User: A methionine ringed by lysines and arginines marks this site on a bacterial GatB/YqeY domain-containing protein. How does the starting minibinder meet it?

Target sequence: MSLRDRLSEDLKSAMKSRDQLRMDVIRMIKAAVLNKEVELKQDLDDAGMSRIMTTLIKQRQEAAEQYEKGQRPDLASKERQEITIIQSYLPAPVATEDLARVVAAVITETGASSLKDMGPVMKTVLARLAGQSVDGKIVSDLVKAALNR

Starting binder: GIREILRRAIEFAKRKAEETGDEEFELAYEILKEIEEAGEEPTPEEIAGLFNPDLDPETKAFVLEVRAN

A model of the two together, with the target as the first chain:
Amino acid sequence: MSLRDRLSEDLKSAMKSRDQLRMDVIRMIKAAVLNKEVELKQDLDDAGMSRIMTTLIKQRQEAAEQYEKGQRPDLASKERQEITIIQSYLPAPVATEDLARVVAAVITETGASSLKDMGPVMKTVLARLAGQSVDGKIVSDLVKAALNR
Amino acid sequence: GIREILRRAIEFAKRKAEETGDEEFELAYEILKEIEEAGEEPTPEEIAGLFNPDLDPETKAFVLEVRAN
Repeated sequence: MSLRDRLSEDLKSAMKSRDQLRMDVIRMIKAAVLNKEVELKQDLDDAGMSRIMTTLIKQRQEAAEQYEKGQRPDLASKERQEITIIQSYLPAPVATEDLARVVAAVITETGASSLKDMGPVMKTVLARLAGQSVDGKIVSDLVKAALNR
Repeated sequence: GIREILRRAIEFAKRKAEETGDEEFELAYEILKEIEEAGEEPTPEEIAGLFNPDLDPETKAFVLEVRAN
């Protein structure tokens, strides 16, 4: 079942259960996908739709951080609930310990030794993890830490 | 009252479904009919929530009208 079909089925279910939060999130995803498809003049496949969802998650993470700074934890909580719903359409992220293992292996195999190697190491790590859900910030932090020993 | 708002929402959903062919309007119509037949009294927000205000200006105006009651 494609992500497009899952979104349509889940919207029907949310409407039947009157789950307003879930309806709002699914409609936001569908609108963002449509806007991109209009821009590109072609339909997105699952990979393209997943990229949209990752961007939407990042935006909500940033908004939640701003709401916490503004002493509005109620609004930050809503942003995080939306993130949870969007994440349900994406593969589970690679566990941090698995990321650390890949980073260590790449550093050993490439002989990387300093932060000037950051770019090539990042490129190799991300290529090895292609097709998996990874948080680029976590990967970059792990690489930076490993190279700064 | 809420029953008049519900009747208007049913008519709006049916018309928009016929005009657009959009399954969201068809489903909203079916759900609102079920609410009416069950004798339920939904809140204005529950009625408004079944419509996506971003679909077009008429739908946005209708959602705002329902929420104002």

Advisor: All structures and effects on binding here are computed, with none measured. The target's Met15 lies against the binder's Leu27 and Ile31, in helix 2, and Leu50, in helix 3. Around them, binder Glu23, Glu24 and Glu40 form salt bridges with target Lys12, Arg27 and Arg18, respectively. Each variant is compared with the baseline, the best design so far, and only improvements carry forward.

User: What does L50P do?

Advisor: Predicted binding is essentially unchanged. Leu50 rests on target Met15 and hydrogen-bonds through its backbone to target Arg27, while proline only grazes Met15. The binder shifts, losing further links to target Arg18 and Arg27, but its Glu23 reaches target Ser8 and Lys30, which may compensate.

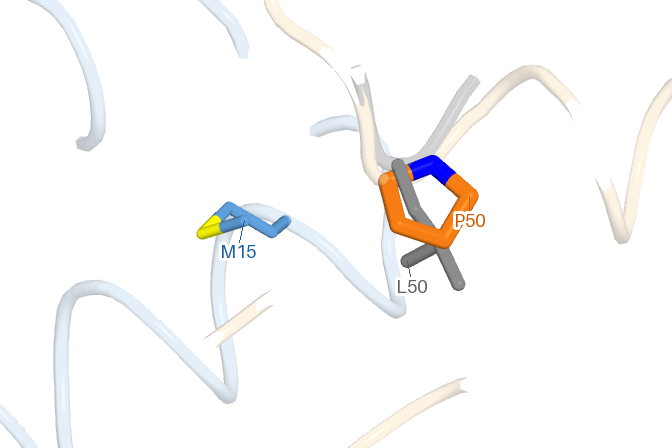
L50P near target Met15, with the old binder laid onto the new pose, the old side chain gray, the new orange and the target blue. The close-ups each come from a single predicted structure, whose polar contacts are dashed; the description keeps to bonds found in a majority of the models.

User: And L27D with F51R?

Advisor: The predicted effect is negative. Asp27 keeps leucine's contacts with target Lys12 and Met15 and adds a salt bridge to Lys12. In the binder's loop, Arg51 only brushes target Arg27, as Phe51 does. Replacing hydrophobic side chains with charges may cost more than new salt bridges return.

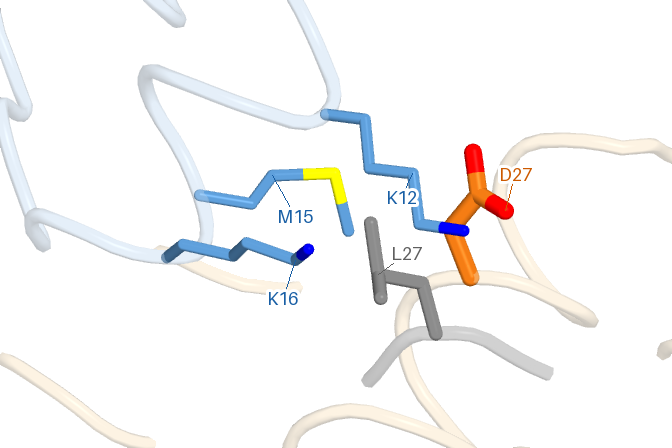
L27D beside target Lys12, Met15 and Lys16.

User: What about L50Y with F51V?

Advisor: This variant underperforms in silico. Tyr50 retains leucine's contacts, reaches target Met23 and hydrogen-bonds to target Arg18, while Val51 stays marginal to the interface. The added contacts don't explain the decline, and either change could be responsible.

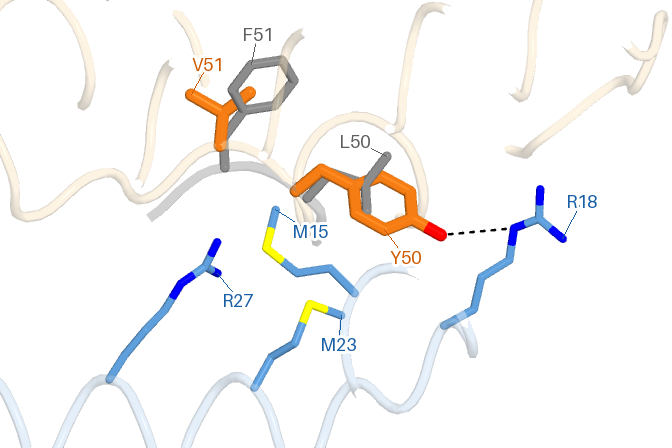
L50Y and F51V with target Met15, Arg18, Met23 and Arg27.

User: How does E23M fare?

Advisor: It is predicted to be harmless. Methionine gives up this helix 2 position's salt bridge to target Lys12, suggesting that the pairing contributes little.

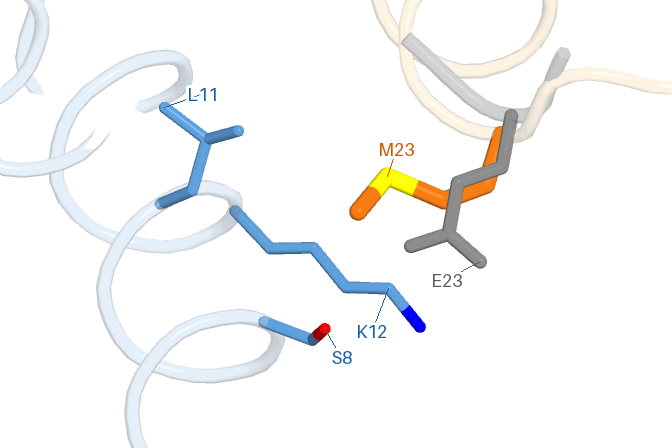
E23M near target Ser8, Leu11 and Lys12.

User: And E23V together with L27K?

Advisor: Predicted binding is sharply reduced. No reliable pose emerges, so new contacts can't be read. The variant removes the acid that pairs with target Lys12 and puts a positive charge where leucine lies against Lys12 and Met15, so repulsion and lost packing are plausible causes.

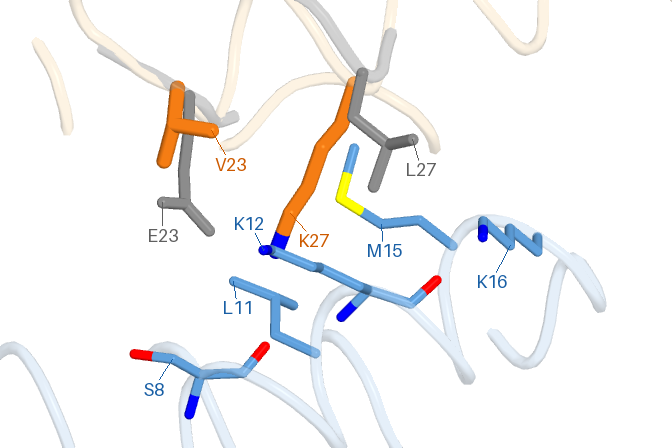
L27K and E23V laid onto the earlier pose, near target Leu11, Lys12 and Met15.

User: What happens with N52L?

Advisor: The change is predicted to be harmful. Leucine lies against target Arg27 just as asparagine does, and contacts along binder helix 2 rearrange. A small polar residue may better suit this loop position beside a charged group.

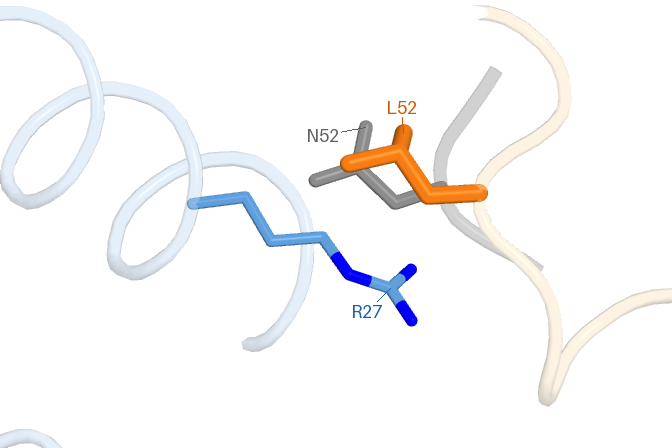
N52L beside target Arg27.

User: And N52H?

Advisor: Its predicted effect is also negative. Histidine keeps the contact with target Arg27, so contacts offer no explanation. Polarity alone seems insufficient, and asparagine's size or backbone preferences may matter.

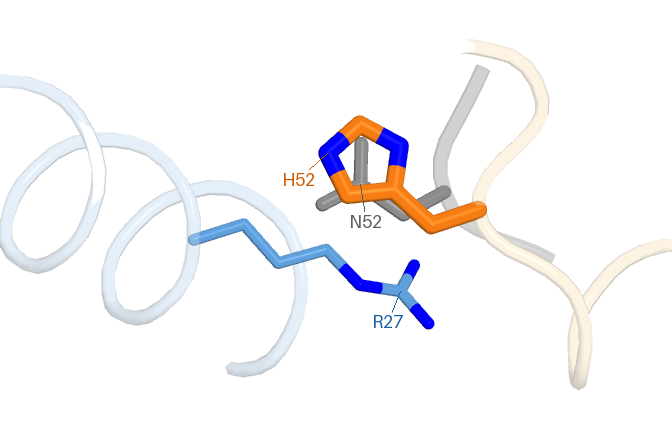
N52H beside target Arg27.

User: What does F51K do?

Advisor: Predicted binding is reduced. Phe51 only skims target Arg27, and lysine makes no lasting contact. Yet the binder shifts, losing the backbone hydrogen bonds from its Gly49 and Leu50 to Arg27, and Glu40's bridge to target Arg18. Phenylalanine may brace the binder's own loop, which would also fit the variants containing F51R and F51V.

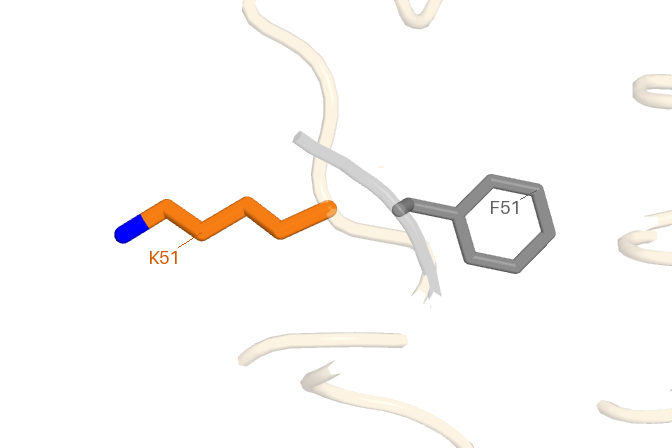
F51K, with the old binder laid onto the new pose.

User: How about E24Q?

Advisor: The predicted effect is neutral. Glu24, in helix 2, touches target Leu11 and forms a salt bridge with target Arg27, whereas glutamine lies against Arg27 and hydrogen-bonds to it. The binder's backbone bonds to Arg27 and a bridge to target Arg18 disappear, perhaps offset by its Glu23 engaging target Ser8 and Lys30.

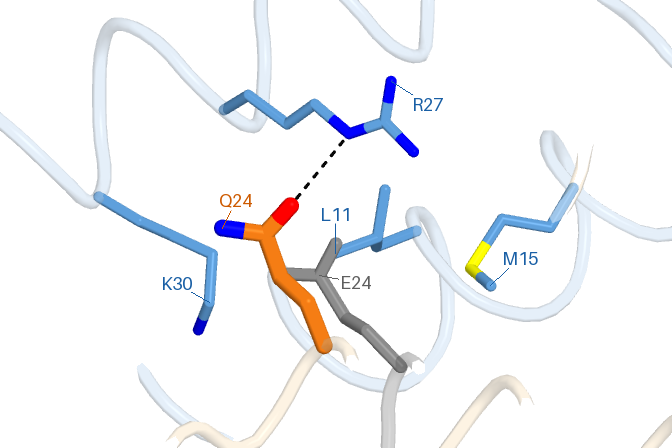
E24Q among target Leu11, Met15, Arg27 and Lys30.

User: And I35E with L50E?

Advisor: They perform about like the baseline in silico. Glu35, in helix 2, trades packing against target Arg18 for a salt bridge. Glu50 also pairs with Arg18 while keeping leucine's contacts. Binder Glu40 loses its own bridge there, so the acids may simply be substituting for one another.

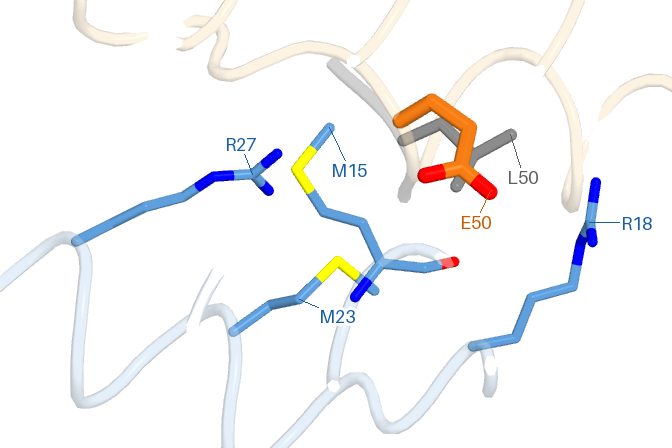
L50E with target Met15, Arg18, Met23 and Arg27.

User: What about L55I with A68S?

Advisor: Predicted binding is improved, and this becomes the baseline. Neither position 55, in a loop, nor 68, in helix 4, holds a steady target contact before or after. Contacts don't explain the gain, though an effect on the binder's fold is possible.

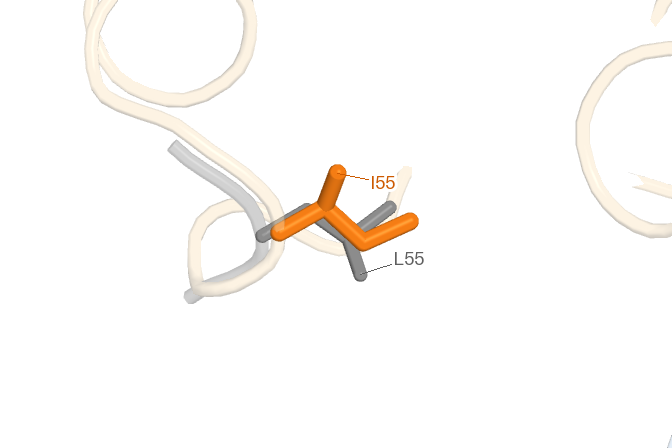
L55I in the binder, with no target residue close enough to show.

User: How do A28S and I31Y fare together?

Advisor: The predicted effect is strongly negative, and the variant has no dependable pose. In the baseline's helix 2, Ala28 grazes target Met15 and Ile31 nestles against target Met15 and Lys16. A bulky tyrosine or a polar serine may fit poorly there.

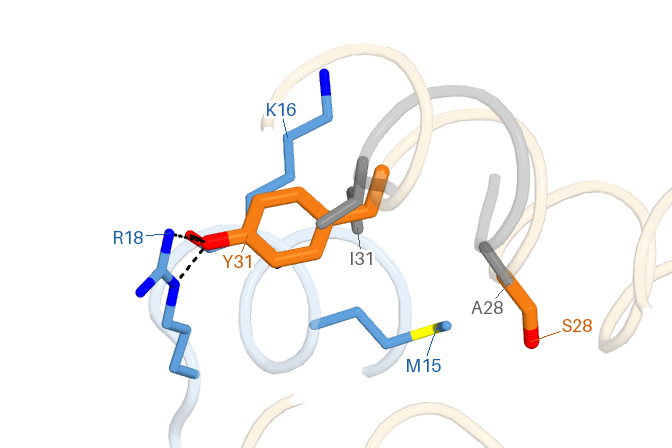
I31Y and A28S with target Met15, Lys16 and Arg18.

User: And E24M with A28G?

Advisor: The pair is predicted to be harmful. Met24 spreads over target Leu11, Met15 and Arg27 but cannot form glutamate's salt bridge, and Arg27 also loses its links to binder Leu50 and Asn52. Gly28, like alanine, hardly meets Met15. The cause could be lost polar bonding, or glycine loosening the helix.

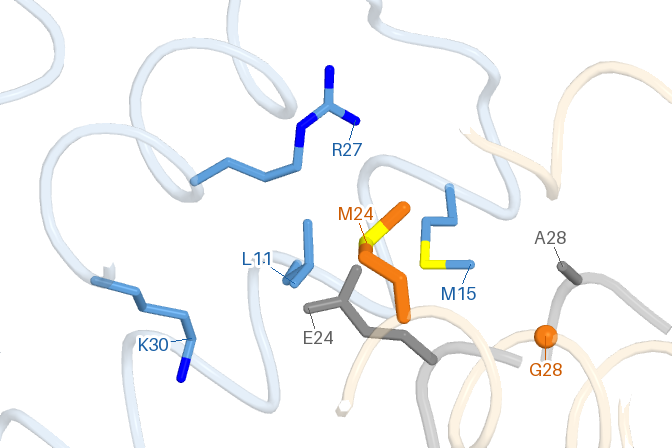
E24M and A28G near target Leu11, Met15, Arg27 and Lys30.

User: What does E23A do?

Advisor: It leaves predicted binding about unchanged. Alanine loses the bridge to target Lys12 and makes no steady contact in its place. As with E23M, that bridge appears dispensable.

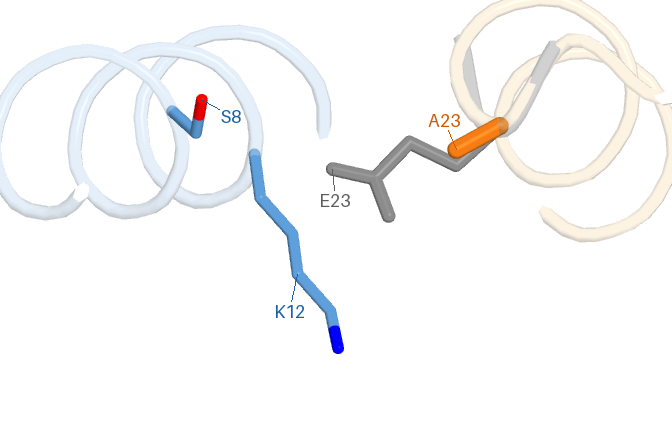
E23A near target Ser8 and Lys12.

User: How about E24D with N69Q?

Advisor: This variant outperforms the baseline in silico, and both changes carry forward. The shorter Asp24 keeps the salt bridge to target Arg27 but leaves target Leu11, which binder Leu27 now reaches. Binder Glu23 moves from target Lys12 to Ser8 and Lys30, and binder Ile35 leaves target Arg18. Terminal position 69 has no steady contact either way, so Asp24 seems the likelier cause, though it isn't isolated.

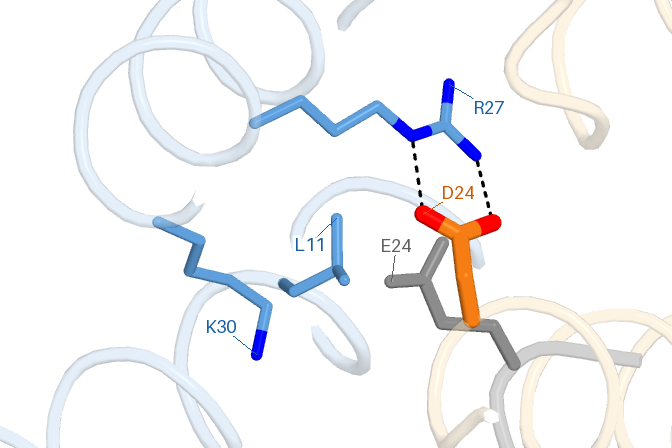
E24D with target Leu11, Arg27 and Lys30.

User: And L27A with E46Y?

Advisor: Predicted binding is greatly reduced. Ala27 keeps target Met15 but no longer reaches Leu11 or Lys12. In helix 3, Tyr46 still lies against target Arg18 but exchanges glutamate's salt bridge there for a hydrogen bond to the backbone of target Lys16. Binder Glu40 loses its Arg18 bridge too. Thinner packing and lost charge pairing may both contribute.

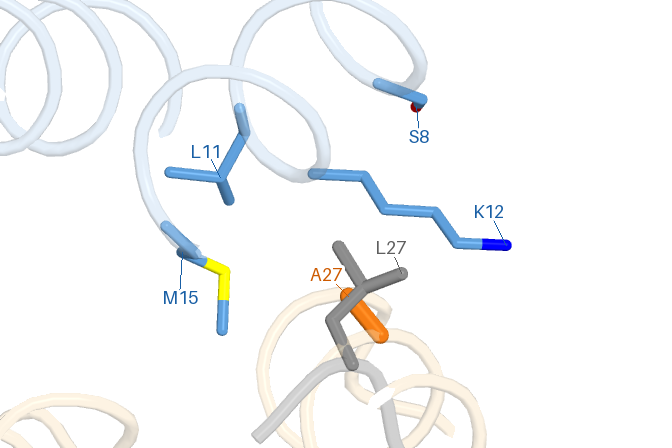
L27A facing target Ser8, Leu11, Lys12 and Met15.

User: What happens with L27F?

Advisor: It is predicted to be helpful and joins the baseline. Phenylalanine keeps leucine's contacts with target Leu11, Lys12 and Met15 and extends to Ser8, while binder Ile35 returns to target Arg18. The broad ring probably covers this patch more fully, including lysine's hydrocarbon stem. That fits the poorer predictions for variants with a small or charged residue here.

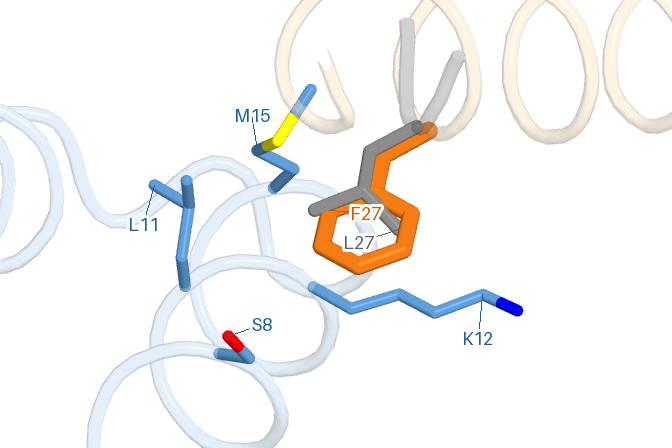
L27F facing target Ser8, Leu11, Lys12 and Met15.

User: And I31R with E40M?

Advisor: This variant underperforms severely in silico. Ile31's packing against target Met15 and Lys16 is gone, as is Glu40's bridge to target Arg18. The binder sits differently, with Met40 against target Ala63, Gln66 and Tyr67. Its Arg31 pairs with target Glu79 and Glu82, close to the like charges of Arg60 and Lys78. Added positive charge probably suits the original basic site poorly.

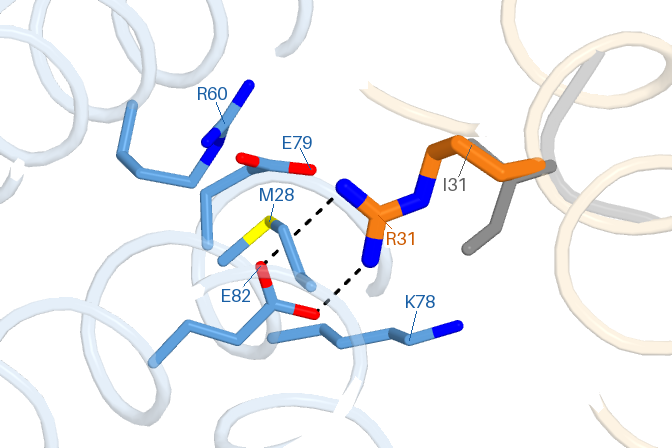
I31R near target Met28, Arg60, Lys78, Glu79 and Glu82, with the old binder laid onto the new pose.

User: Which design is best overall?

Advisor: The one carrying E24D, L27F, L55I, A68S and N69Q. Its predicted binding is much improved over the start, and its interface is modelled with confidence.

Final binder: GIREILRRAIEFAKRKAEETGDEDFEFAYEILKEIEEAGEEPTPEEIAGLFNPDIDPETKAFVLEVRSQ

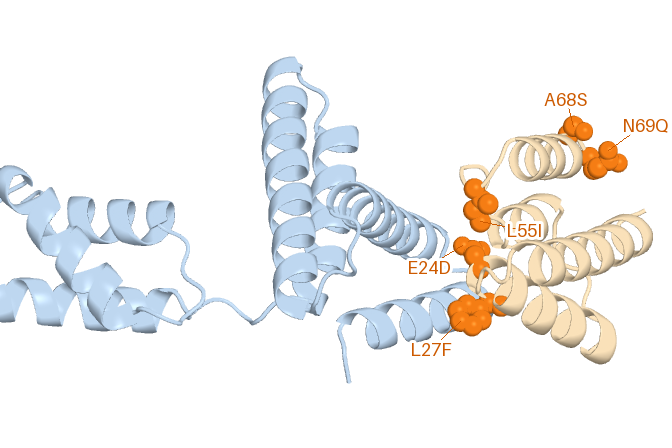
The final complex, with the target pale blue, the binder pale orange and side chains that differ from the start as orange spheres.

User: What does this target want from a binder?

Advisor: The predictions favor a hydrophobic center on target Met15, with binder Phe27 and Ile31 against it and Ala28 alongside. Phe27 is the only gain traced to a single change.

Around that center they favor acids: binder Asp24 facing target Arg27, Glu30 facing target Lys12, and Glu40 and Glu46 facing target Arg18. Target Arg27 also meets the backbone of binder Gly49 and Leu50, beside a loop that does best with Phe51 and Asn52. Binder positions 23, 35 and 50 tolerate some substitutions, and Ile55 with Ser68 helps without steady contact.

The predictions argue against replacing Phe51 or Asn52 and, on the evidence of paired changes, against shrinking binder position 27, charging 27 or 31, or placing tyrosine at 31. They give no reason to trade the central packing for extra salt bridges.